The starting design is a nanobody modelled against an excisionase from Clostridia.

Target sequence: MSYETVPGKETDPSRDQKYESPLMTFEEFLAYLKIGRTKGRELTRNPNYRFVVRIGRKVMVHKELLDDYLKKAAKYGLDI

Starting nanobody, numbered sequentially along its chain: QVQLQESGGGLVQAGGSLRLSCAASGRTASKYPIGWFRQAPGKEREFVTAIRRNGRPANYADSVKGRFTISRDNAKNTAYLQMNSLKPEDTAVYYCAGISPDPDDPDEVRFYWGQGTQVTVSS

Predicted structure:
Amino acid sequence: MSYETVPGKETDPSRDQKYESPLMTFEEFLAYLKIGRTKGRELTRNPNYRFVVRIGRKVMVHKELLDDYLKKAAKYGLDI
Amino acid sequence: QVQLQESGGGLVQAGGSLRLSCAASGRTASKYPIGWFRQAPGKEREFVTAIRRNGRPANYADSVKGRFTISRDNAKNTAYLQMNSLKPEDTAVYYCAGISPDPDDPDEVRFYWGQGTQVTVSS
């Protein structure tokens, strides 16, 4: 299929592109860790974790900061 | 909170073995993962290994895998580092540490260091 855009046509190949957010929703976080809601709420209850981001009443999770924390926990044997 | 004292260091020939101990006093060390670190002259302190509170090893530095074994006895409030097949490159002061999240910044790790024990491996 041709990649070129023709003048006068409203085809935009970029419209199917997805912008990756640095934040996961709470549901994405549960799926990412493969945990249930109860454990997810327990993990995010402490607002001092830098990977927990609150936007209004919503709890979101910063993926890179969570990954960094998980690496430390695995390296040193910290329970989460 | 936890106070740690290392012992068992000394001079050993290459290929030899040593067993280090990390004894806790005060609060029970079983509340913490325990790590071993080492610092050679002129170098930064480096991670060697750590063990979970439940006694399962967490990780080993690549340079010691297969040669060093961490263990702990929570009833004795003590962790151990069995060091086999020692090399001159293993010469360092070895430190044990209790490991916890920093209570003021739980994304950071707080270490409760012992005083260190010298290990010297001669050629």
């Amino acid at each position: 299929m041709s990649y070129e855009t023709v003048p006068g046509k409203e085809t935009d190949p970029s419209r199917d592109q997805k912008y990756e957010s640095p934040l996961m929703t709470f549901e994405e976080f549960l799926a990412y860790l493969k945990i249930g809601r109860t454990k997810g709420r327990e993990l995010t209850r402490n607002p001092n974790y830098r990977f927990v981001v609150r936007i209004g009443r919503k709890v979101m999770v910063h993926k890179e900061l969570l990954d960094d924390y998980l690496k430390k926990a695995a390296k040193y044997g910290l329970d989460i | 909170q936890v106070q740690l004292q290392e012992s068992g260091g000394g001079l050993v020939q290459a290929g030899g073995s040593l067993r280090l101990s990390c004894a806790a006093s005060g609060r029970t060390a079983s509340k913490y993962p325990i790590g071993w670190f080492r610092q050679a002259p002129g170098k930064e302190r480096e991670f060697v290994t750590a063990i979970r509170r439940n006694g399962r090893p967490a990780n080993y530095a690549d340079s010691v895998k297969g040669r060093f074994t961490i263990s702990r006895d929570n009833a004795k409030n003590t962790a151990y580092l069995q060091m086999n097949s020692l090399k001159p490159e293993d010469t360092a002061v070895y430190y044990c540490a209790g490991i916890s999240p920093d209570p003021d910044d739980p994304d950071e790790v707080r270490f409760y260091w012992g005083q260190g024990t010298q290990v010297t491996v001669s050629s």

The binder's F37, F47, A50, I99, V109 and F111 gather around target Y76, near the end of a helix. Binder P33, R52 and R53 meet the loop that follows, G77 to D79, while CDR3 residues 105 to 107 reach another target loop, N48 to R50. All structures and binding effects here are computed, not measured. Each mutant is built on the incumbent, the best design so far, and compared with it.

Mutating P to F at position 33, in CDR1, is expected to reduce affinity sharply. P33 rests against target G77 and L78, whereas the mutant cannot be placed reliably. A phenyl ring may be too large for so close an approach.

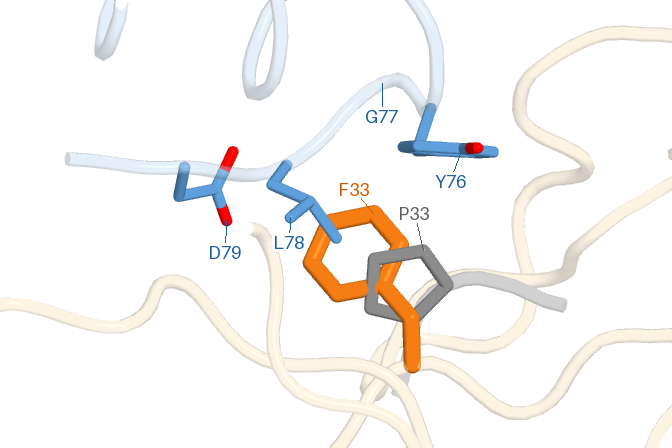
P to F at position 33 near target Y76 to D79, with the old side chain gray, the new one orange and target residues blue. These views use one predicted model apiece and draw its polar contacts as dashes; the text counts only contacts that most of the models share.

A to Q at position 58, in CDR2, is expected to reduce affinity. A58 only grazes target A74 to G77. Glutamine contacts G77 and hydrogen-bonds to the A74 backbone, and binder N59 gains a bond to the target K75 backbone. Accommodating the longer side chain perhaps costs more than these bonds return.

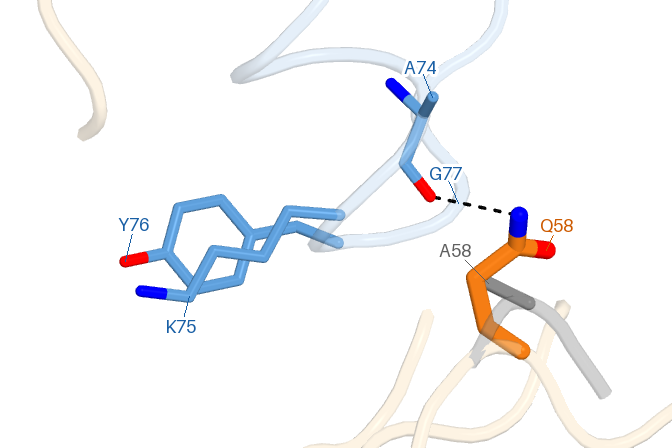
A to Q at position 58, beside target A74 to G77.

Next door, N to W at position 59 is expected to enhance affinity. Both residues lie against target K75, so the contacts do not explain the gain, although an indole can cover more of a lysine's aliphatic stem. This mutant becomes the incumbent.

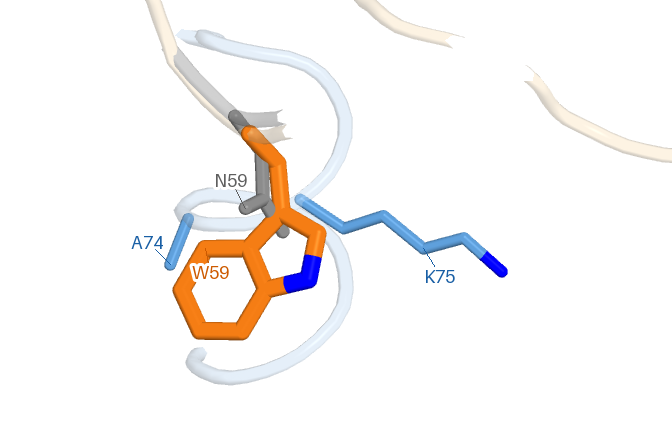
N to W at position 59, with target A74 and K75.

Reduced affinity is expected from P to V at position 33. Valine keeps target L78 but trades G77 for Y76, while binder A58 and D107 gain contact with target Y76 and Y69, respectively. Proline's compact ring may fit better or steady CDR1.

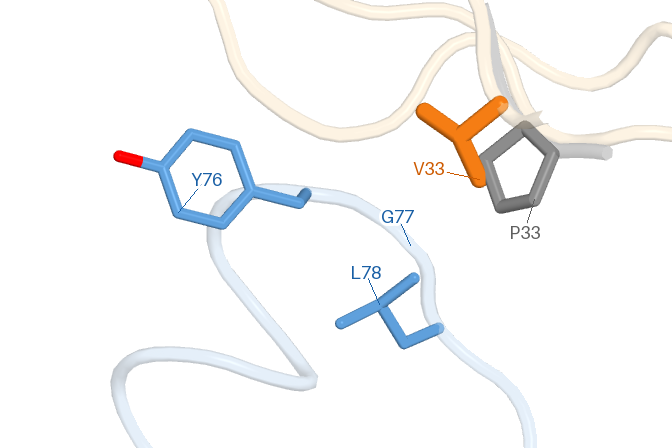
P to V at position 33, with target Y76, G77 and L78.

F to Y at position 111, in CDR3, is also expected to reduce affinity. Phenylalanine makes a nonpolar contact with target Y76, which tyrosine replaces with a hydrogen bond. That bond may not repay the cost of taking a hydroxyl out of water.

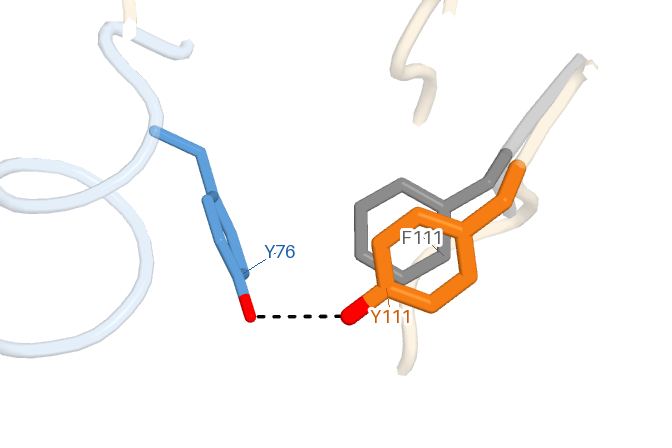
F to Y at position 111, beside target Y76.

With A to V at position 58, affinity is expected to fall steeply. Alanine's light touch on target A74 to G77 gives way to an uncertain binding mode. As with glutamine, added bulk may be the problem.

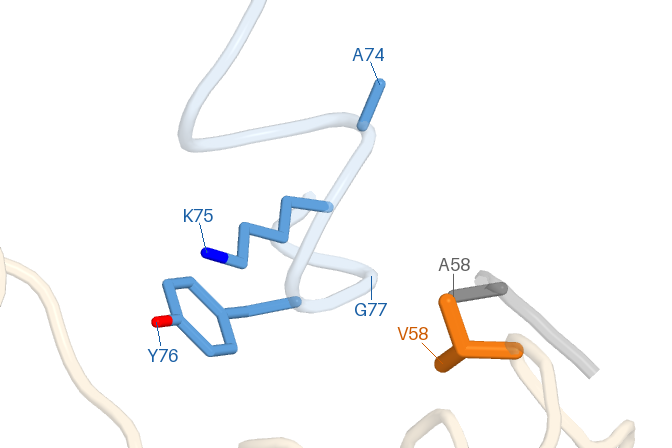
A to V at position 58, near target A74 to G77.

A to F at position 50, in CDR2, is expected to reduce affinity greatly. The alanine methyl sits against target Y76, and no dependable complex emerges with phenylalanine. The new ring plausibly claims space that Y76 needs.

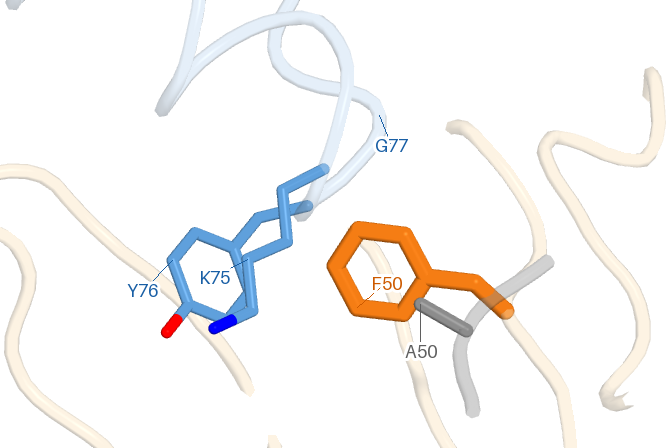
A to F at position 50, with target K75, Y76 and G77.

For P to M at position 33, a large reduction in affinity is expected. Proline's fit against target G77 and L78 is replaced by no trustworthy arrangement. Both large substitutions fare worse than valine, suggesting limited room even for a flexible chain.

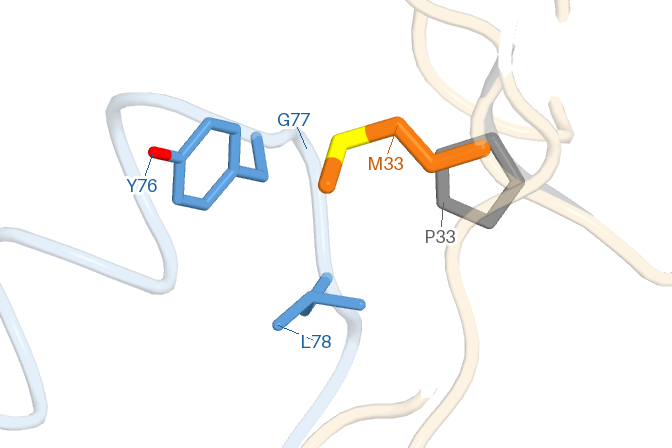
P to M at position 33, overlaid on the incumbent's pose near target Y76, G77 and L78.

Changing V to K at position 109, in CDR3, is expected to reduce affinity severely. Valine touches target Y76, but the mutant's position is unresolved. Lysine would bring charge into a nonpolar cluster, near the like charge of target K72.

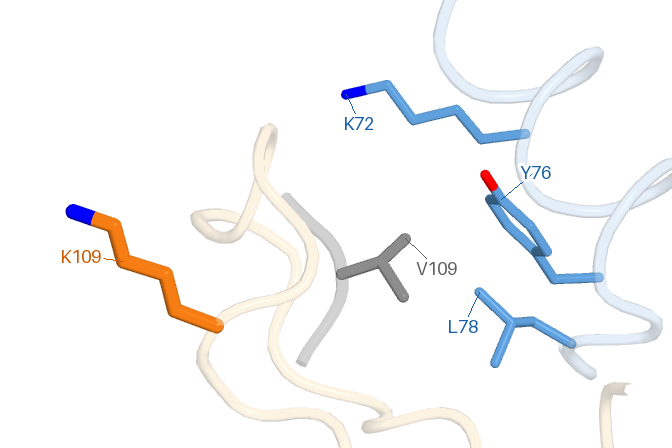
V to K at position 109, overlaid on the incumbent's pose near target K72, Y76 and L78.

Together, A to E at position 50, R to K at position 52 and R to A at position 53 are expected to reduce affinity drastically. In the incumbent, A50 meets target Y76, R52 touches G77, and both CDR2 arginines form salt bridges with D79. The mutant has no credible placement. Burying a carboxylate or disturbing the salt bridges could be responsible, but the effects cannot be separated.

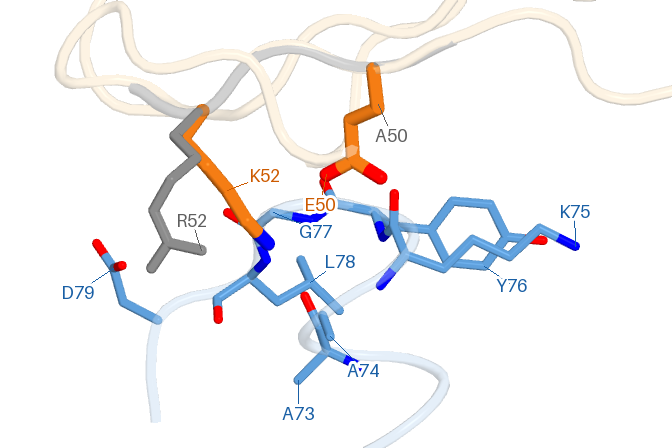
R to K at position 52 and A to E at position 50, overlaid on the incumbent's pose near target A73 to D79.

A to L at position 58 is expected to bring a large reduction in affinity. Where alanine skims target A74 to G77, leucine leaves the complex ill defined. Polar and nonpolar replacements alike fall short, so this position seems to need a small residue.

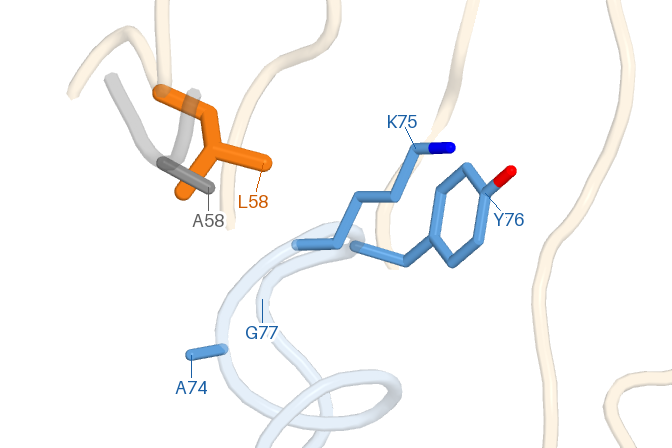
A to L at position 58, near target A74 to G77.

D to Y at position 105, in CDR3, is expected to enhance affinity. Aspartate's salt bridge with target R50 becomes an aromatic contact with that arginine, possibly a cation–π interaction. Binder D107 also gains target F51 and Y69, and binder E108 settles against R50, suggesting a closer fit of the whole loop. This mutant is the new incumbent.

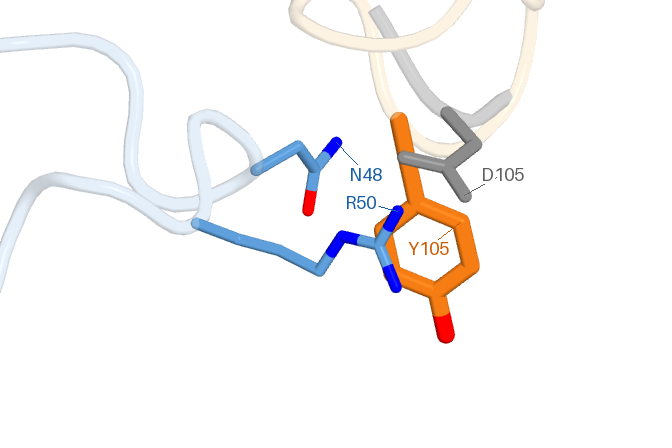
D to Y at position 105, with target N48 and R50.

Replacing E with W at position 108, in CDR3, is expected to reduce affinity. Tryptophan touches target R50, L65 and Y69 but forfeits glutamate's salt bridges to R50 and K72. The loop's contacts also shift: binder P103 gains target N48, P106 loses N48 and Y49, and D107 trades Y49 for K72. The added nonpolar surface apparently cannot replace the charge pairing.

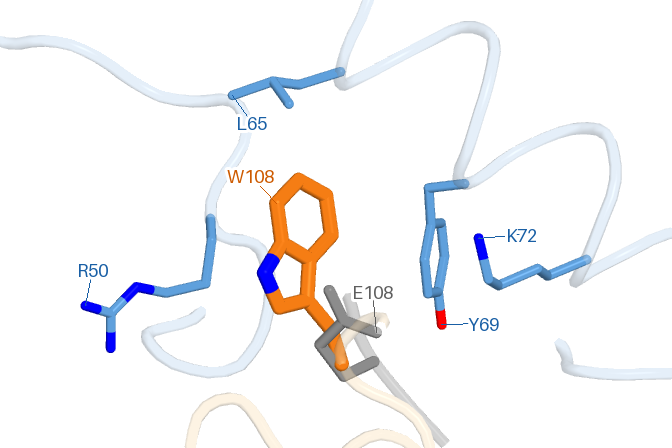
E to W at position 108, among target R50, L65, Y69 and K72.

W to D at position 59 is expected to leave affinity about the same. Tryptophan now touches target A74 and K75, and aspartate keeps only K75. A negative charge near that lysine may compensate, so an aromatic ring seems optional here. The incumbent retains W59.

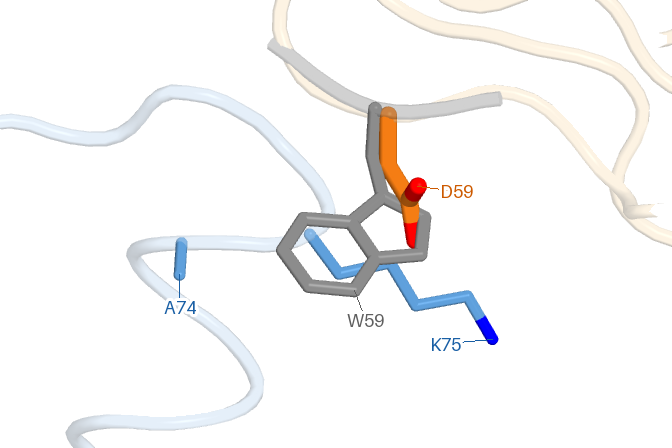
W to D at position 59, with target A74 and K75.

Combining S to R at position 100, D to A at position 104 and V to P at position 109 is expected to enhance affinity. Old and new residues alike only brush target L78 from position 100 and N48 from position 104. Proline keeps target Y76 but loses valine's contact with K72, and binder P33 gains Y76. CDR3 may be stiffer, but the contacts offer little explanation and no single mutation can be credited. The incumbent takes on all three.

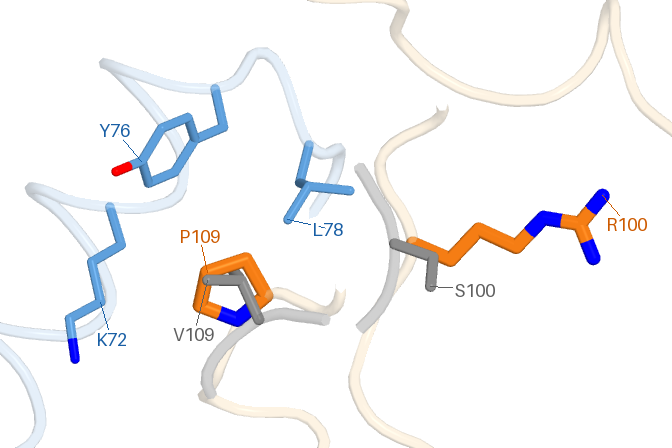
V to P at position 109 and S to R at position 100, with target K72, Y76 and L78.

A to L at position 104, P to I at position 106 and P to I at position 109 are jointly expected to reduce affinity. L104 stays at the fringe of target N48. I106 keeps N48 and Y49 and adds a backbone hydrogen bond with N48, I109 reaches K72 and L78 as well as Y76, and binder D107 bonds to the target F51 backbone. These richer contacts do not explain the loss. Removing both prolines may loosen CDR3, though no mutation is isolated.

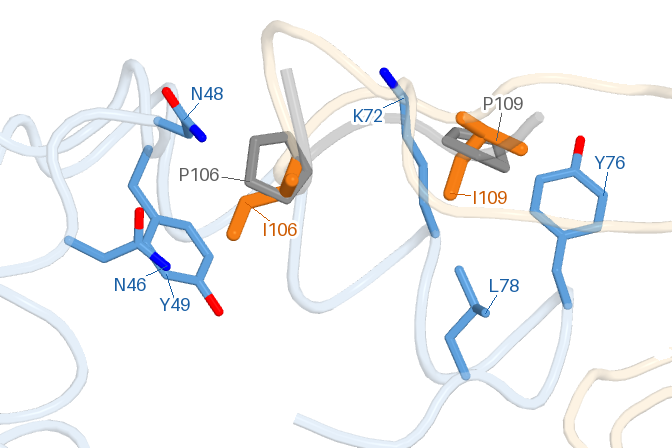
P to I at positions 106 and 109, with target N46, N48, Y49, K72, Y76 and L78.

The best design therefore carries W59, R100, A104, Y105 and P109. Its interface is confidently modelled, and it is expected to bind far more strongly than the start.

Final sequence: QVQLQESGGGLVQAGGSLRLSCAASGRTASKYPIGWFRQAPGKEREFVTAIRRNGRPAWYADSVKGRFTISRDNAKNTAYLQMNSLKPEDTAVYYCAGIRPDPAYPDEPRFYWGQGTQVTVSS

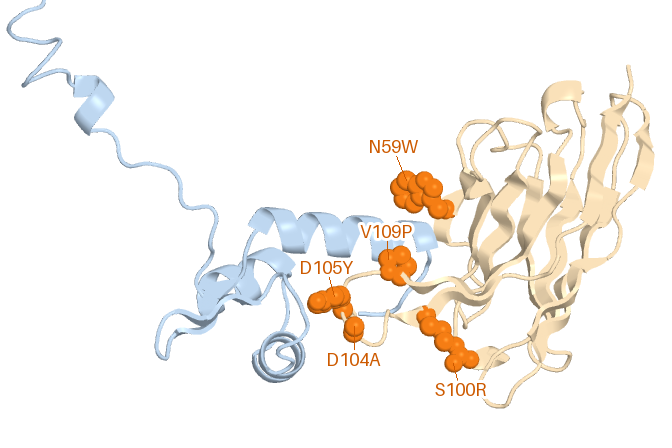
The whole final complex, with the target pale blue, the binder pale orange and side chains that differ from the start as orange spheres.

For this target, the predictions favor a snug, nonpolar surround for Y76 and L78, supplied by binder P33, F47, A50, I99, P109 and F111, with R52 against target G77. Binder position 58 should stay small, while position 59, beside target K75, accepts tryptophan or aspartate. At the target's N48 to F51 loop, they favor aromatic Y105 against R50, P106 against N48 and Y49, and acidic D107 and E108 pairing with R50, with E108 also reaching K72. They argue against extra bulk at binder positions 33, 50 and 58, a positive charge at 109, a hydroxyl at 111, and trading the acid at 108 for a large ring. Added hydrogen bonds or contacts are not by themselves a sign of higher predicted affinity.